# Designing a minibinder against an abasic site processing protein

The target is the abasic site processing protein from Eubacterium.

Target sequence: MCSRYTFRATIPELKTLFDDAQRHNIPIHEGDIHPNDLTLGLILQGGVKKTVLMRWGYPSTTHSGLIINARSETIQNKPIFSSDFKYRRCLLPMAGFYEWDFKKNLYLFSPKVADAYLCGIFHPADNDFFHFVVLTRPAAGTPASVHHRMPIILSNAQTDQWLSNLNVAHKLLYGEPYLLEKKCLEKHEQLDFLS

Starting minibinder sequence: MSAEELLDAFRFFLLNLLNDVVDDVFGDGYYDPGIQEKIFEVLKEFVKEARKKNFKNEEEIFDFAVDFAKKKAGDNKKLLKAIEDQVKEIRKQ

Backbone model:
């Protein structure tokens, strides 16, 4: 499951908004984003693209944990997600995402360009923040060697249609996987797992 | 394929099976860091127990992995059903 990604305000518009949020003592940061963290996301509001504060995770109604991902294969059929996918899609600026293999080695998957976005959906605002989940798909390309799921990642050129057009958004769930580079960040001792 | 390569393939299979079982039982996208740590502990125990066996073929390792997951589920009917449903889908492929 996708449970950690990294954010950098590399685009001038994002940097301006990030700096403004920090001036107002809003607790956002660059670097690793974990479940329940507050960060920046893009939505369509009143026909206008806006960057807003978003918190990662829907509170579970049946258990103590969070809901942090939605499977694209079933998103339209799940009551918790179907309305949000239809009406409340979002995008999370992403510099990379992390995944653990079965040996507990940590890998970073990075786009070659700075303008990659995770696909998300969000709940209506009942408080000061929107809550989001990251959409996942069957892993393909480089991530498939580490885990059987991966986040859905779009380029900057795809963002307008993802936010504004439900039919295009649905097709993008099954599009070509985003090309990613893999780097092993943490390696566990092989003997500990094999002995 | 060596015995260790085959064992690694079934560790990967078991990791994926257990993650899918968690989603079936707790809901799609459910996150709890304690559950993730338990999954890795189960994988470690699986390797330790699998090395005590002398498997003849891949089907014996597959059946052992499924039986191991069921033993870890114990009397939890939701976990057992989720394991059986996921195994049934895999055998159709």
């Amino acid at each position: 499951m996708c449970s950690r990604y990294t954010f950098r305000a590399t685009i001038p518009e994002l940097k301006t908004l990030f700096d403004d949020a920090q001036r107002h003592n809003i607790p956002i940061h660059e670097g690793d984003i974990h479940p329940n963290d507050l960060t920046l996301g893009l939505i369509l509001q009143g026909g206008v693209k806006k960057t807003v504060l978003m918190r990662w995770g829907y509170p579970s109604t049946t258990h103590s944990g969070l809901i942090i991902n939605a499977r694209s294969e079933t998103i339209q059929n799940k009551p918790i997600f179907s309305s949000d996918f239809k009406y409340r899609r979002c995008l999370l600026p992403m510099a990379g995402f992390y995944e653990w293999d079965f040996k507990k080695n940590l890998y970073l998957f990075s786009p070659k360009v700075a303008d990659a976005y995770l696909c998300g959906i969000f709940h209506p605002a009942d408080n000061d923040f929107f809550h989001f989940v990251v959409l996942t798909r069957p892993a393909a390309g480089t991530p498939a060697s580490v885990h059987h799921r991966m986040p859905i990642i779009l380029s900057n050129a795809q963002t307008d249609q993802w936010l504004s057009n439900l039919n295009v958004a649905h097709k993008l769930l099954y599009g070509e996987p985003y090309l990613l580079e893999k780097k092993c960040l943490e390696k566990h001792e092989q003997l500990d797992f094999l002995s | 394929m060596s015995a260790e390569e085959l064992l690694d393939a079934f560790r990967f299979f078991l990791l994926n099976l257990l993650n899918d079982v968690v989603d079936d039982v707790f809901g799609d996208g459910y996150y709890d860091p304690g559950i993730q740590e338990k999954i890795f502990e189960v994988l470690k125990e699986f390797v330790k127990e699998a090395r005590k066996k002398n498997f003849k073929n891949e089907e014996e390792i597959f059946d052992f992995a499924v039986d191991f997951a069921k033993k870890k589920a114990g009397d939890n009917k939701k976990l057992l059903k989720a394991i059986e449903d996921q195994v049934k889908e895999i055998r159709k492929q």

All structures here are computed, and every effect on binding is judged from those models rather than measured.

## 1. Position 43

The binder's Leu43, in helix 2, rests against the target's Phe102. What happens with phenylalanine in its place?

Result: Predicted affinity is much lower. The complex can no longer be modelled with confidence, so the new contacts are unknown. An aromatic ring may be too bulky for the space that leucine fills.

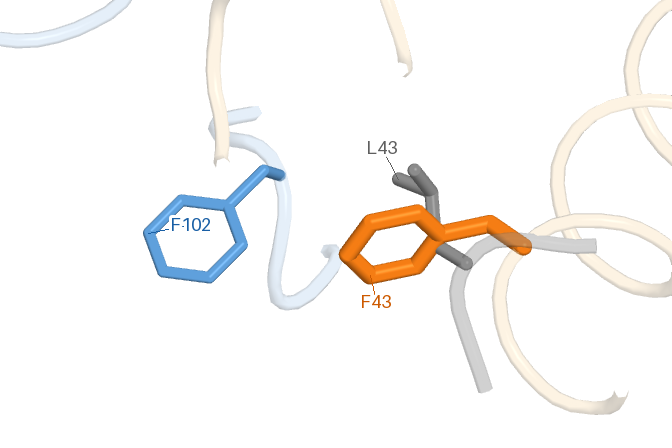
Phenylalanine in place of Leu43 beside the target's Phe102, with the old side chain gray, the new one orange and target residues blue. In every panel, a dashed line is a polar contact in that particular model; the description keeps to bonds found in a majority of the models.

## 2. Positions 40 and 43

The binder's Phe40 lies against the target's Phe102 and Lys104, and Leu43 also meets Phe102. How does the design fare with tyrosine in place of Phe40 and asparagine in place of Leu43?

Result: The pair gives lower predicted affinity, and the binder's placement is again uncertain. Both substitutions bring polar groups to a hydrophobic contact, which may be costly, though their effects cannot be separated.

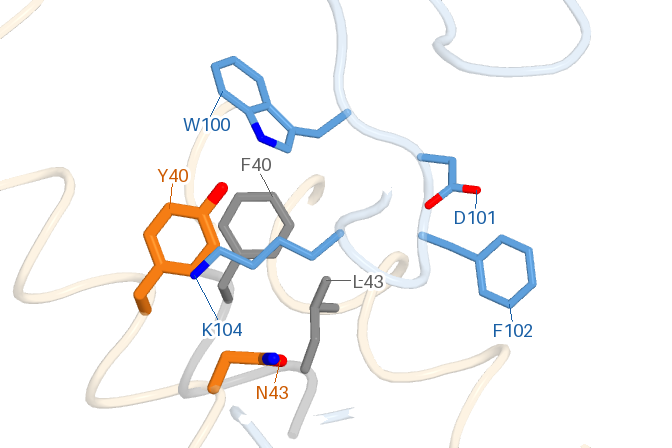
Tyrosine in place of Phe40 and asparagine in place of Leu43, near the target's Trp100, Phe102 and Lys104.

## 3. Positions 11 and 36

In helix 1, the binder's Arg11 contacts the target's Phe102 and Lys103, while Gln36 in helix 2 only grazes the target's Met1. What follows from glutamine in place of Arg11 and arginine in place of Gln36?

Result: Predicted affinity is higher, and this design becomes the parent, the base for further substitutions. Gln11 keeps the Phe102 contact. Arg36 hydrogen-bonds to the target's Ser3 and lies against Trp100, and the binder's Lys44 now meets the target's Phe193. Arginine's reach at 36 may help, as may removing a positive charge beside Lys103.

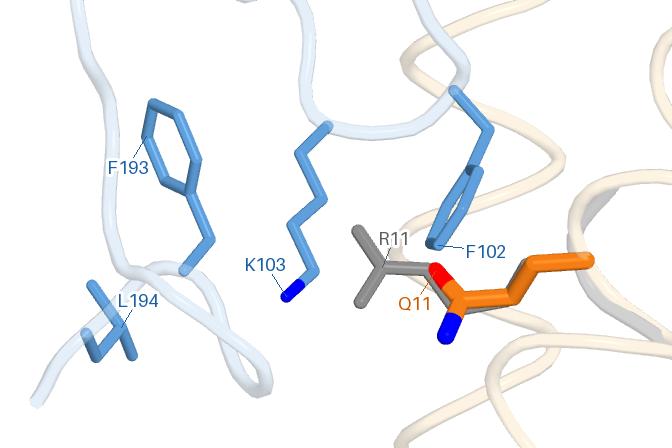
Glutamine in place of Arg11, with the target's Phe102, Lys103, Phe193 and Leu194.

## 4. Positions 4 and 36

The binder's Glu4, in helix 1, brushes the target's Leu191, and Arg36 engages Ser3 and Trp100. What would you expect from aspartate in place of Glu4 and tyrosine in place of Arg36?

Result: This design has lower predicted affinity than the parent. Asp4 makes no lasting contact, and Tyr36 meets only the target's Met1. Since Glu4 hardly reaches the target, losing arginine's contacts is the likelier cause.

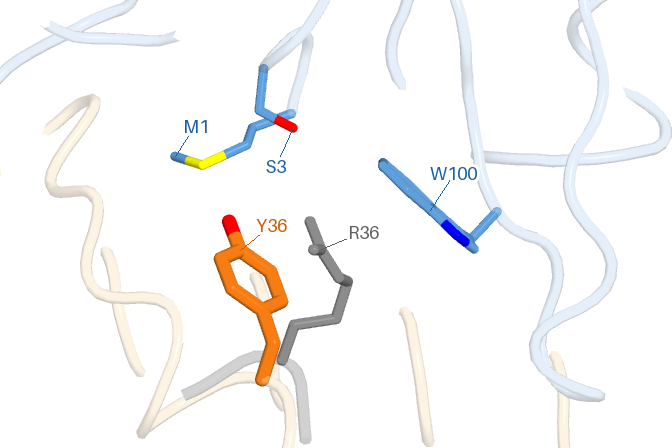
Tyrosine in place of Arg36, with the target's Met1, Ser3 and Trp100.

## 5. Position 15

The binder's Leu15, in helix 1, sits against the target's Phe102. How does phenylalanine do in its place?

Result: Predicted affinity rises, making this the new parent. Phe15 keeps Phe102 and also reaches the target's Asp101 and His147, so the ring probably covers surface that leucine leaves open. The same exchange is unfavorable at 43, suggesting that the room around Phe102 differs from side to side.

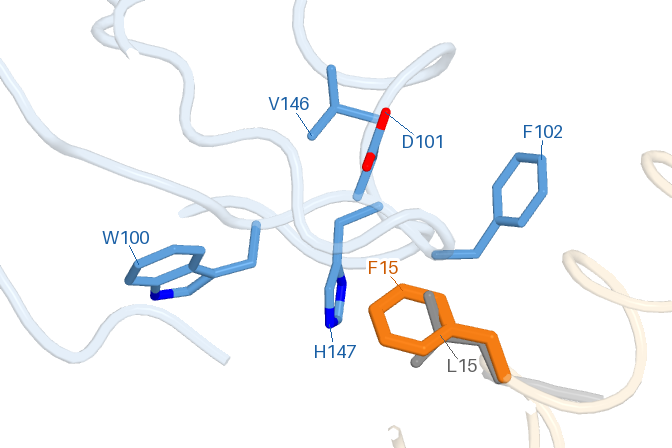
Phenylalanine in place of Leu15, with the target's Asp101, Phe102 and His147.

## 6. Positions 26 and 32

The binder's Phe26, late in helix 1, leans on the target's His63, and Asp32 in the following loop skims Ser64. What comes of glutamine in place of Phe26 and arginine in place of Asp32?

Result: The models give much lower affinity. Gln26 scarcely reaches His63, and Arg32 finds no stable partner. The binder's Asp23 gains a contact with the target's Arg71, but its Glu37 loses a salt bridge to the target's Lys104. Both the missing ring and the reversed charge could contribute.

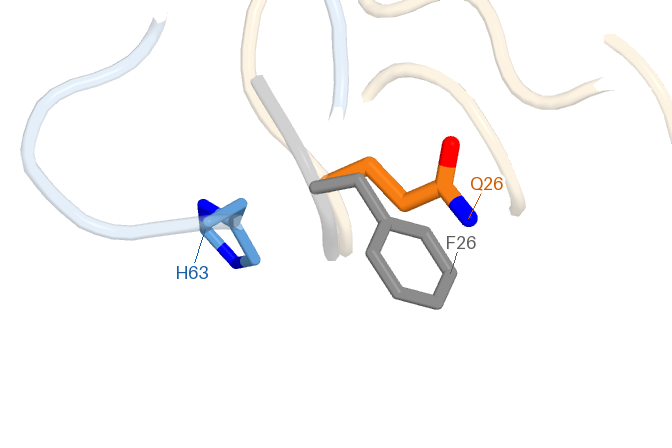
Glutamine in place of Phe26, beside the target's His63.

## 7. Positions 20 and 30

The binder's Asp20, in helix 1, forms a salt bridge with the target's Arg71 and a hydrogen bond with His148. In the binder's loop, Tyr30 lies against the target's Ser60, His63, Gly65 and Ile67 and hydrogen-bonds to the Gly65 backbone. What if we put asparagine in place of Asp20 and methionine in place of Tyr30?

Result: Predicted affinity falls. Asn20 hydrogen-bonds to both partners but cannot form a salt bridge, and Met30 gives up Ile67 and the backbone bond. The binder's Asn16 also loses its hydrogen bond to His148. These losses seem to outweigh gains elsewhere, including a salt bridge from the binder's Asp28 to the target's Lys78.

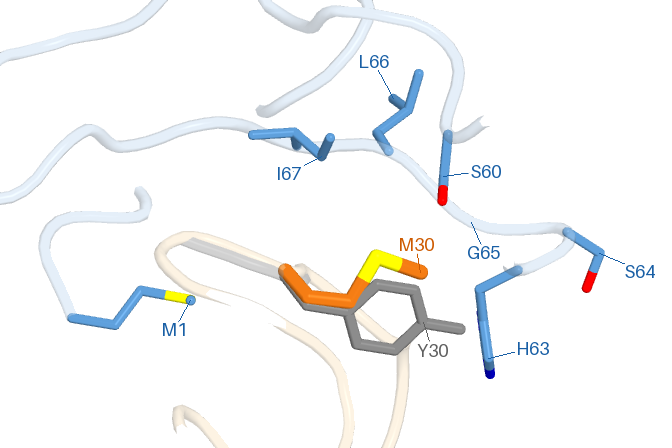
Methionine in place of Tyr30, with the target's Ser60, His63, Gly65 and Ile67.

## 8. Positions 19 and 47

The binder's Asn19, in helix 1, lightly touches the target's His147 and His148, while Val47 in helix 2 has no regular target contact. What is the effect of histidine in place of Asn19 and alanine in place of Val47?

Result: Predicted affinity is higher, and both substitutions pass into the parent. His19 grazes the same histidines and the target's Arg71, while Ala47 remains out of contact. Such faint changes do not explain the gain.

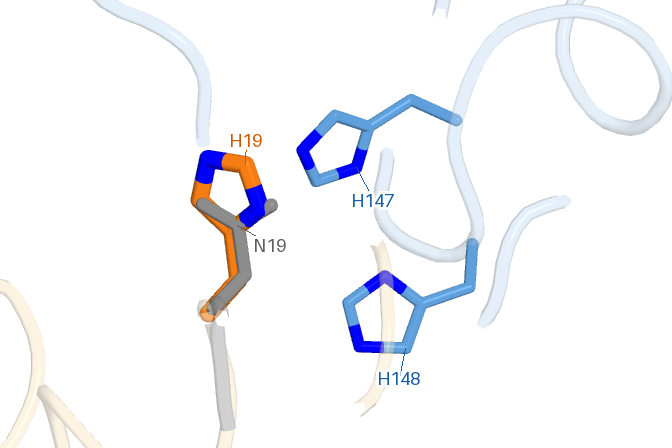
Histidine in place of Asn19, near the target's His147 and His148.

## 9. Positions 28 and 78

The binder's loop residue Asp28 contacts the target's Arg71 and Phe81, hydrogen-bonds to Thr74 and forms a salt bridge with the target's Lys78. The binder's own Lys78, in helix 4, has no lasting target contact. What happens with glutamate in place of both binder residues?

Result: Predicted affinity is about the same, so the parent stays. Glu28 keeps the salt bridge and packing, adds the target's Ala70, and trades the Thr74 hydrogen bond for one to the Arg71 backbone. Glu78 remains out of contact. Either acid appears to suit position 28.

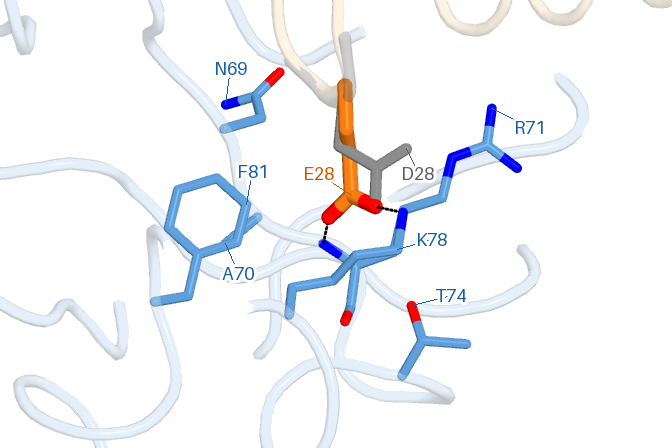
Glutamate in place of Asp28, with the target's Ala70, Arg71, Thr74, Lys78 and Phe81.

## 10. Positions 37 and 51

In helix 2, the binder's Glu37 forms a salt bridge with the target's Lys104, and Arg51 brushes the target's Phe193. How does aspartate in place of each affect binding?

Result: The design comes out lower in predicted affinity. Asp37 hardly reaches Lys104, and Asp51 has no steady contact. Aspartate is one carbon shorter than glutamate and probably cannot span the gap at 37, though the charge reversal at 51 may also matter.

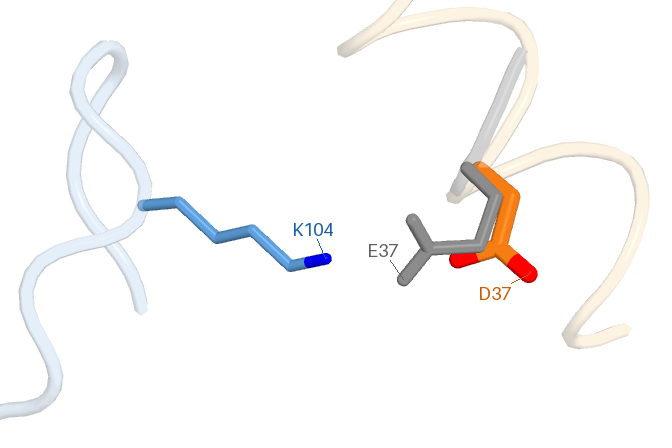
Aspartate in place of Glu37, near the target's Lys104.

## 11. Position 16

The binder's Asn16, in helix 1, sits against the target's His148 and hydrogen-bonds to it. What does tyrosine do in its place?

Result: Predicted affinity drops sharply. Tyr16 touches His148 without the hydrogen bond. The binder's His19 settles against His147 and His148, but its Phe12 loses the target's Val146 and its Asp20 stops packing on His148. The large ring may disturb how its neighbors fit.

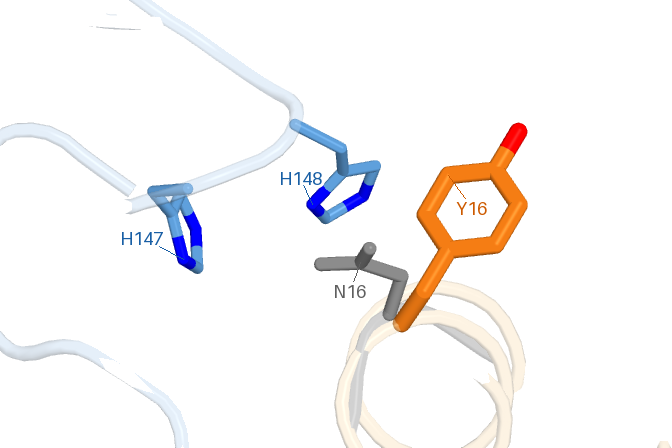
Tyrosine in place of Asn16, with the target's His147 and His148.

## 12. Positions 8 and 20

The binder's Asp8, in helix 1, contacts the target's Phe102 and forms a salt bridge with Lys103, while Asp20 engages Arg71 and His148. What follows from asparagine in place of Asp8 and threonine in place of Asp20?

Result: Affinity is predicted to be much lower. Asn8 keeps only Phe102, Thr20 just skims its two partners, and the binder's Phe12 loses Val146. Removing two salt bridges is a plausible cause, with the share of each unknown.

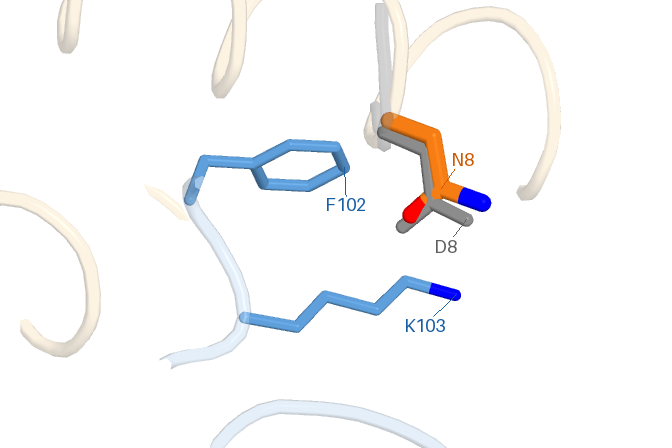
Asparagine in place of Asp8, with the target's Phe102 and Lys103.

## 13. Position 11

The binder's Gln11 rests on the target's Phe102. What would aspartate in its place bring?

Result: Much lower predicted affinity follows. Asp11 still touches Phe102, so the contacts do not account for the drop. A short, charged side chain may sit poorly against the ring or repel the binder's Asp8, one helical turn away.

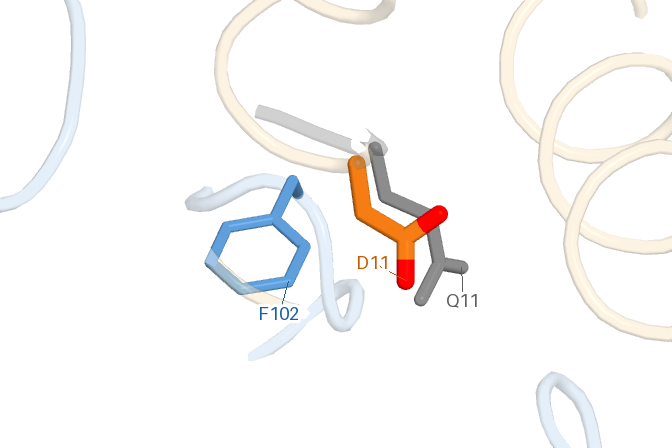
Aspartate in place of Gln11, beside the target's Phe102.

## 14. Positions 12 and 16

The binder's Phe12, in helix 1, contacts the target's Phe102, Val146 and His147, and Asn16 hydrogen-bonds to His148. How does the design fare with lysine in place of Phe12 and tyrosine in place of Asn16?

Result: Predicted affinity is essentially unchanged, and the parent is kept. Lys12 touches only Phe102, Tyr16 meets His147 and His148, and the binder's His19 gains His147. Compared with design 11, lysine offsets the cost of tyrosine. Perhaps a flexible chain at 12 leaves room for a ring at 16, where two rings would crowd each other.

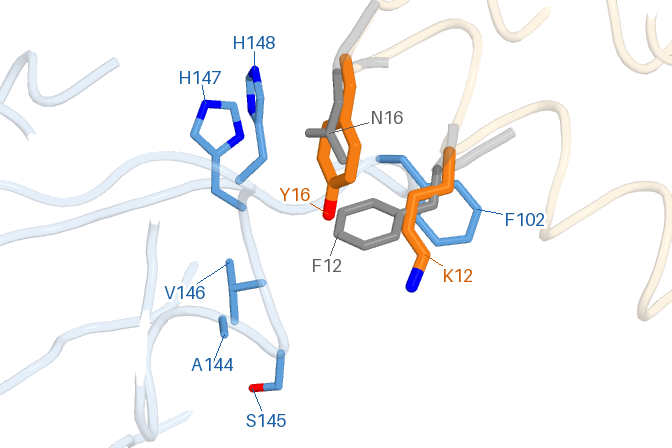
Lysine in place of Phe12 and tyrosine in place of Asn16, with the target's Phe102, Val146, His147 and His148.

## 15. Positions 16 and 26

The binder's Asn16 hydrogen-bonds to the target's His148, and Phe26 leans on His63. What comes of glutamine in place of Asn16 and alanine in place of Phe26?

Result: Predicted affinity is lower than the parent's. Gln16 touches His148 without a hydrogen bond, and Ala26 hardly reaches His63. Although the binder's His19 gains contacts with His147 and His148, its Tyr30 loses the bond to the Gly65 backbone. Either substitution could be responsible.

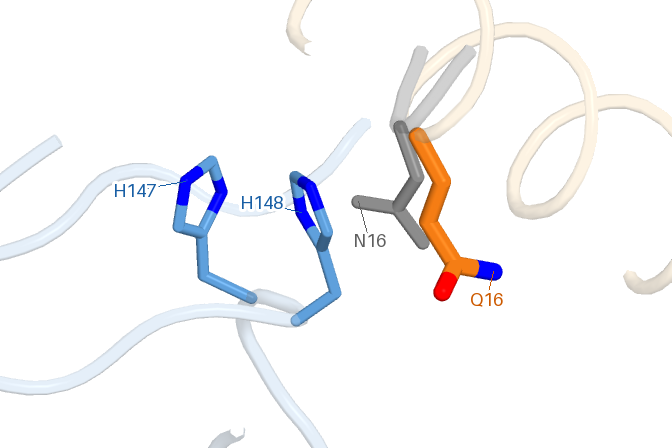
Glutamine in place of Asn16, with the target's His147 and His148.

## What this target wants from a binder

The best overall is design 8, which carries Gln11, Phe15, His19, Arg36 and Ala47. Its interface is modelled with confidence, and its predicted affinity is much higher than that of the starting design.

Best sequence: MSAEELLDAFQFFLFNLLHDVVDDVFGDGYYDPGIREKIFEVLKEFAKEARKKNFKNEEEIFDFAVDFAKKKAGDNKKLLKAIEDQVKEIRKQ

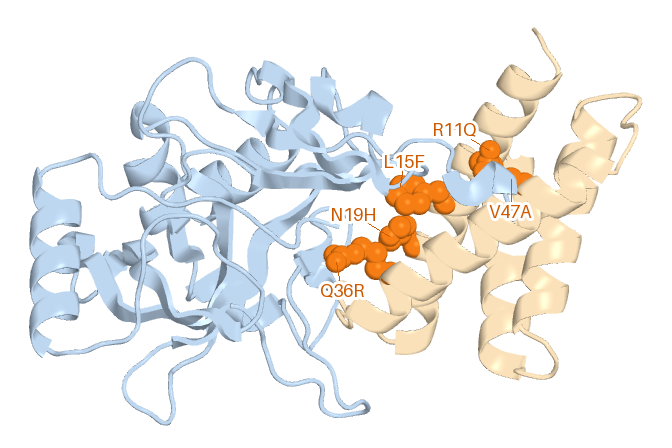
The whole final complex, with the target pale blue, the binder pale orange and side chains that differ from the start as orange spheres.

The predictions favor a largely hydrophobic cluster around the target's Phe102, built from the binder's Phe12, Phe15, Phe40 and Leu43, with neutral Gln11 alongside. Phenylalanine at 15 is the only substitution shown to help on its own.

They also favor acids facing the target's positive charges: Asp8 to Lys103, Asp20 and Asp23 to Arg71, either acid at 28 to Lys78, and the longer Glu37 to Lys104. Arg36 reaches the target's Ser3 and Trp100, and compact Asn16 hydrogen-bonds to His148. The binder's rings at 26 and 30 cover the region around His63, while its Gly29 and Tyr31, never varied, make backbone hydrogen bonds with the target's Ile68 and Leu66.

The models argue against phenylalanine at 43, aspartate at 11, and tyrosine at 16 while Phe12 remains. Evidence from paired substitutions, which is less direct, also discourages polar groups at 40 and 43, neutralizing the acids at 8 and 20, shortening Glu37, and replacing Phe26, Tyr30 or Arg36.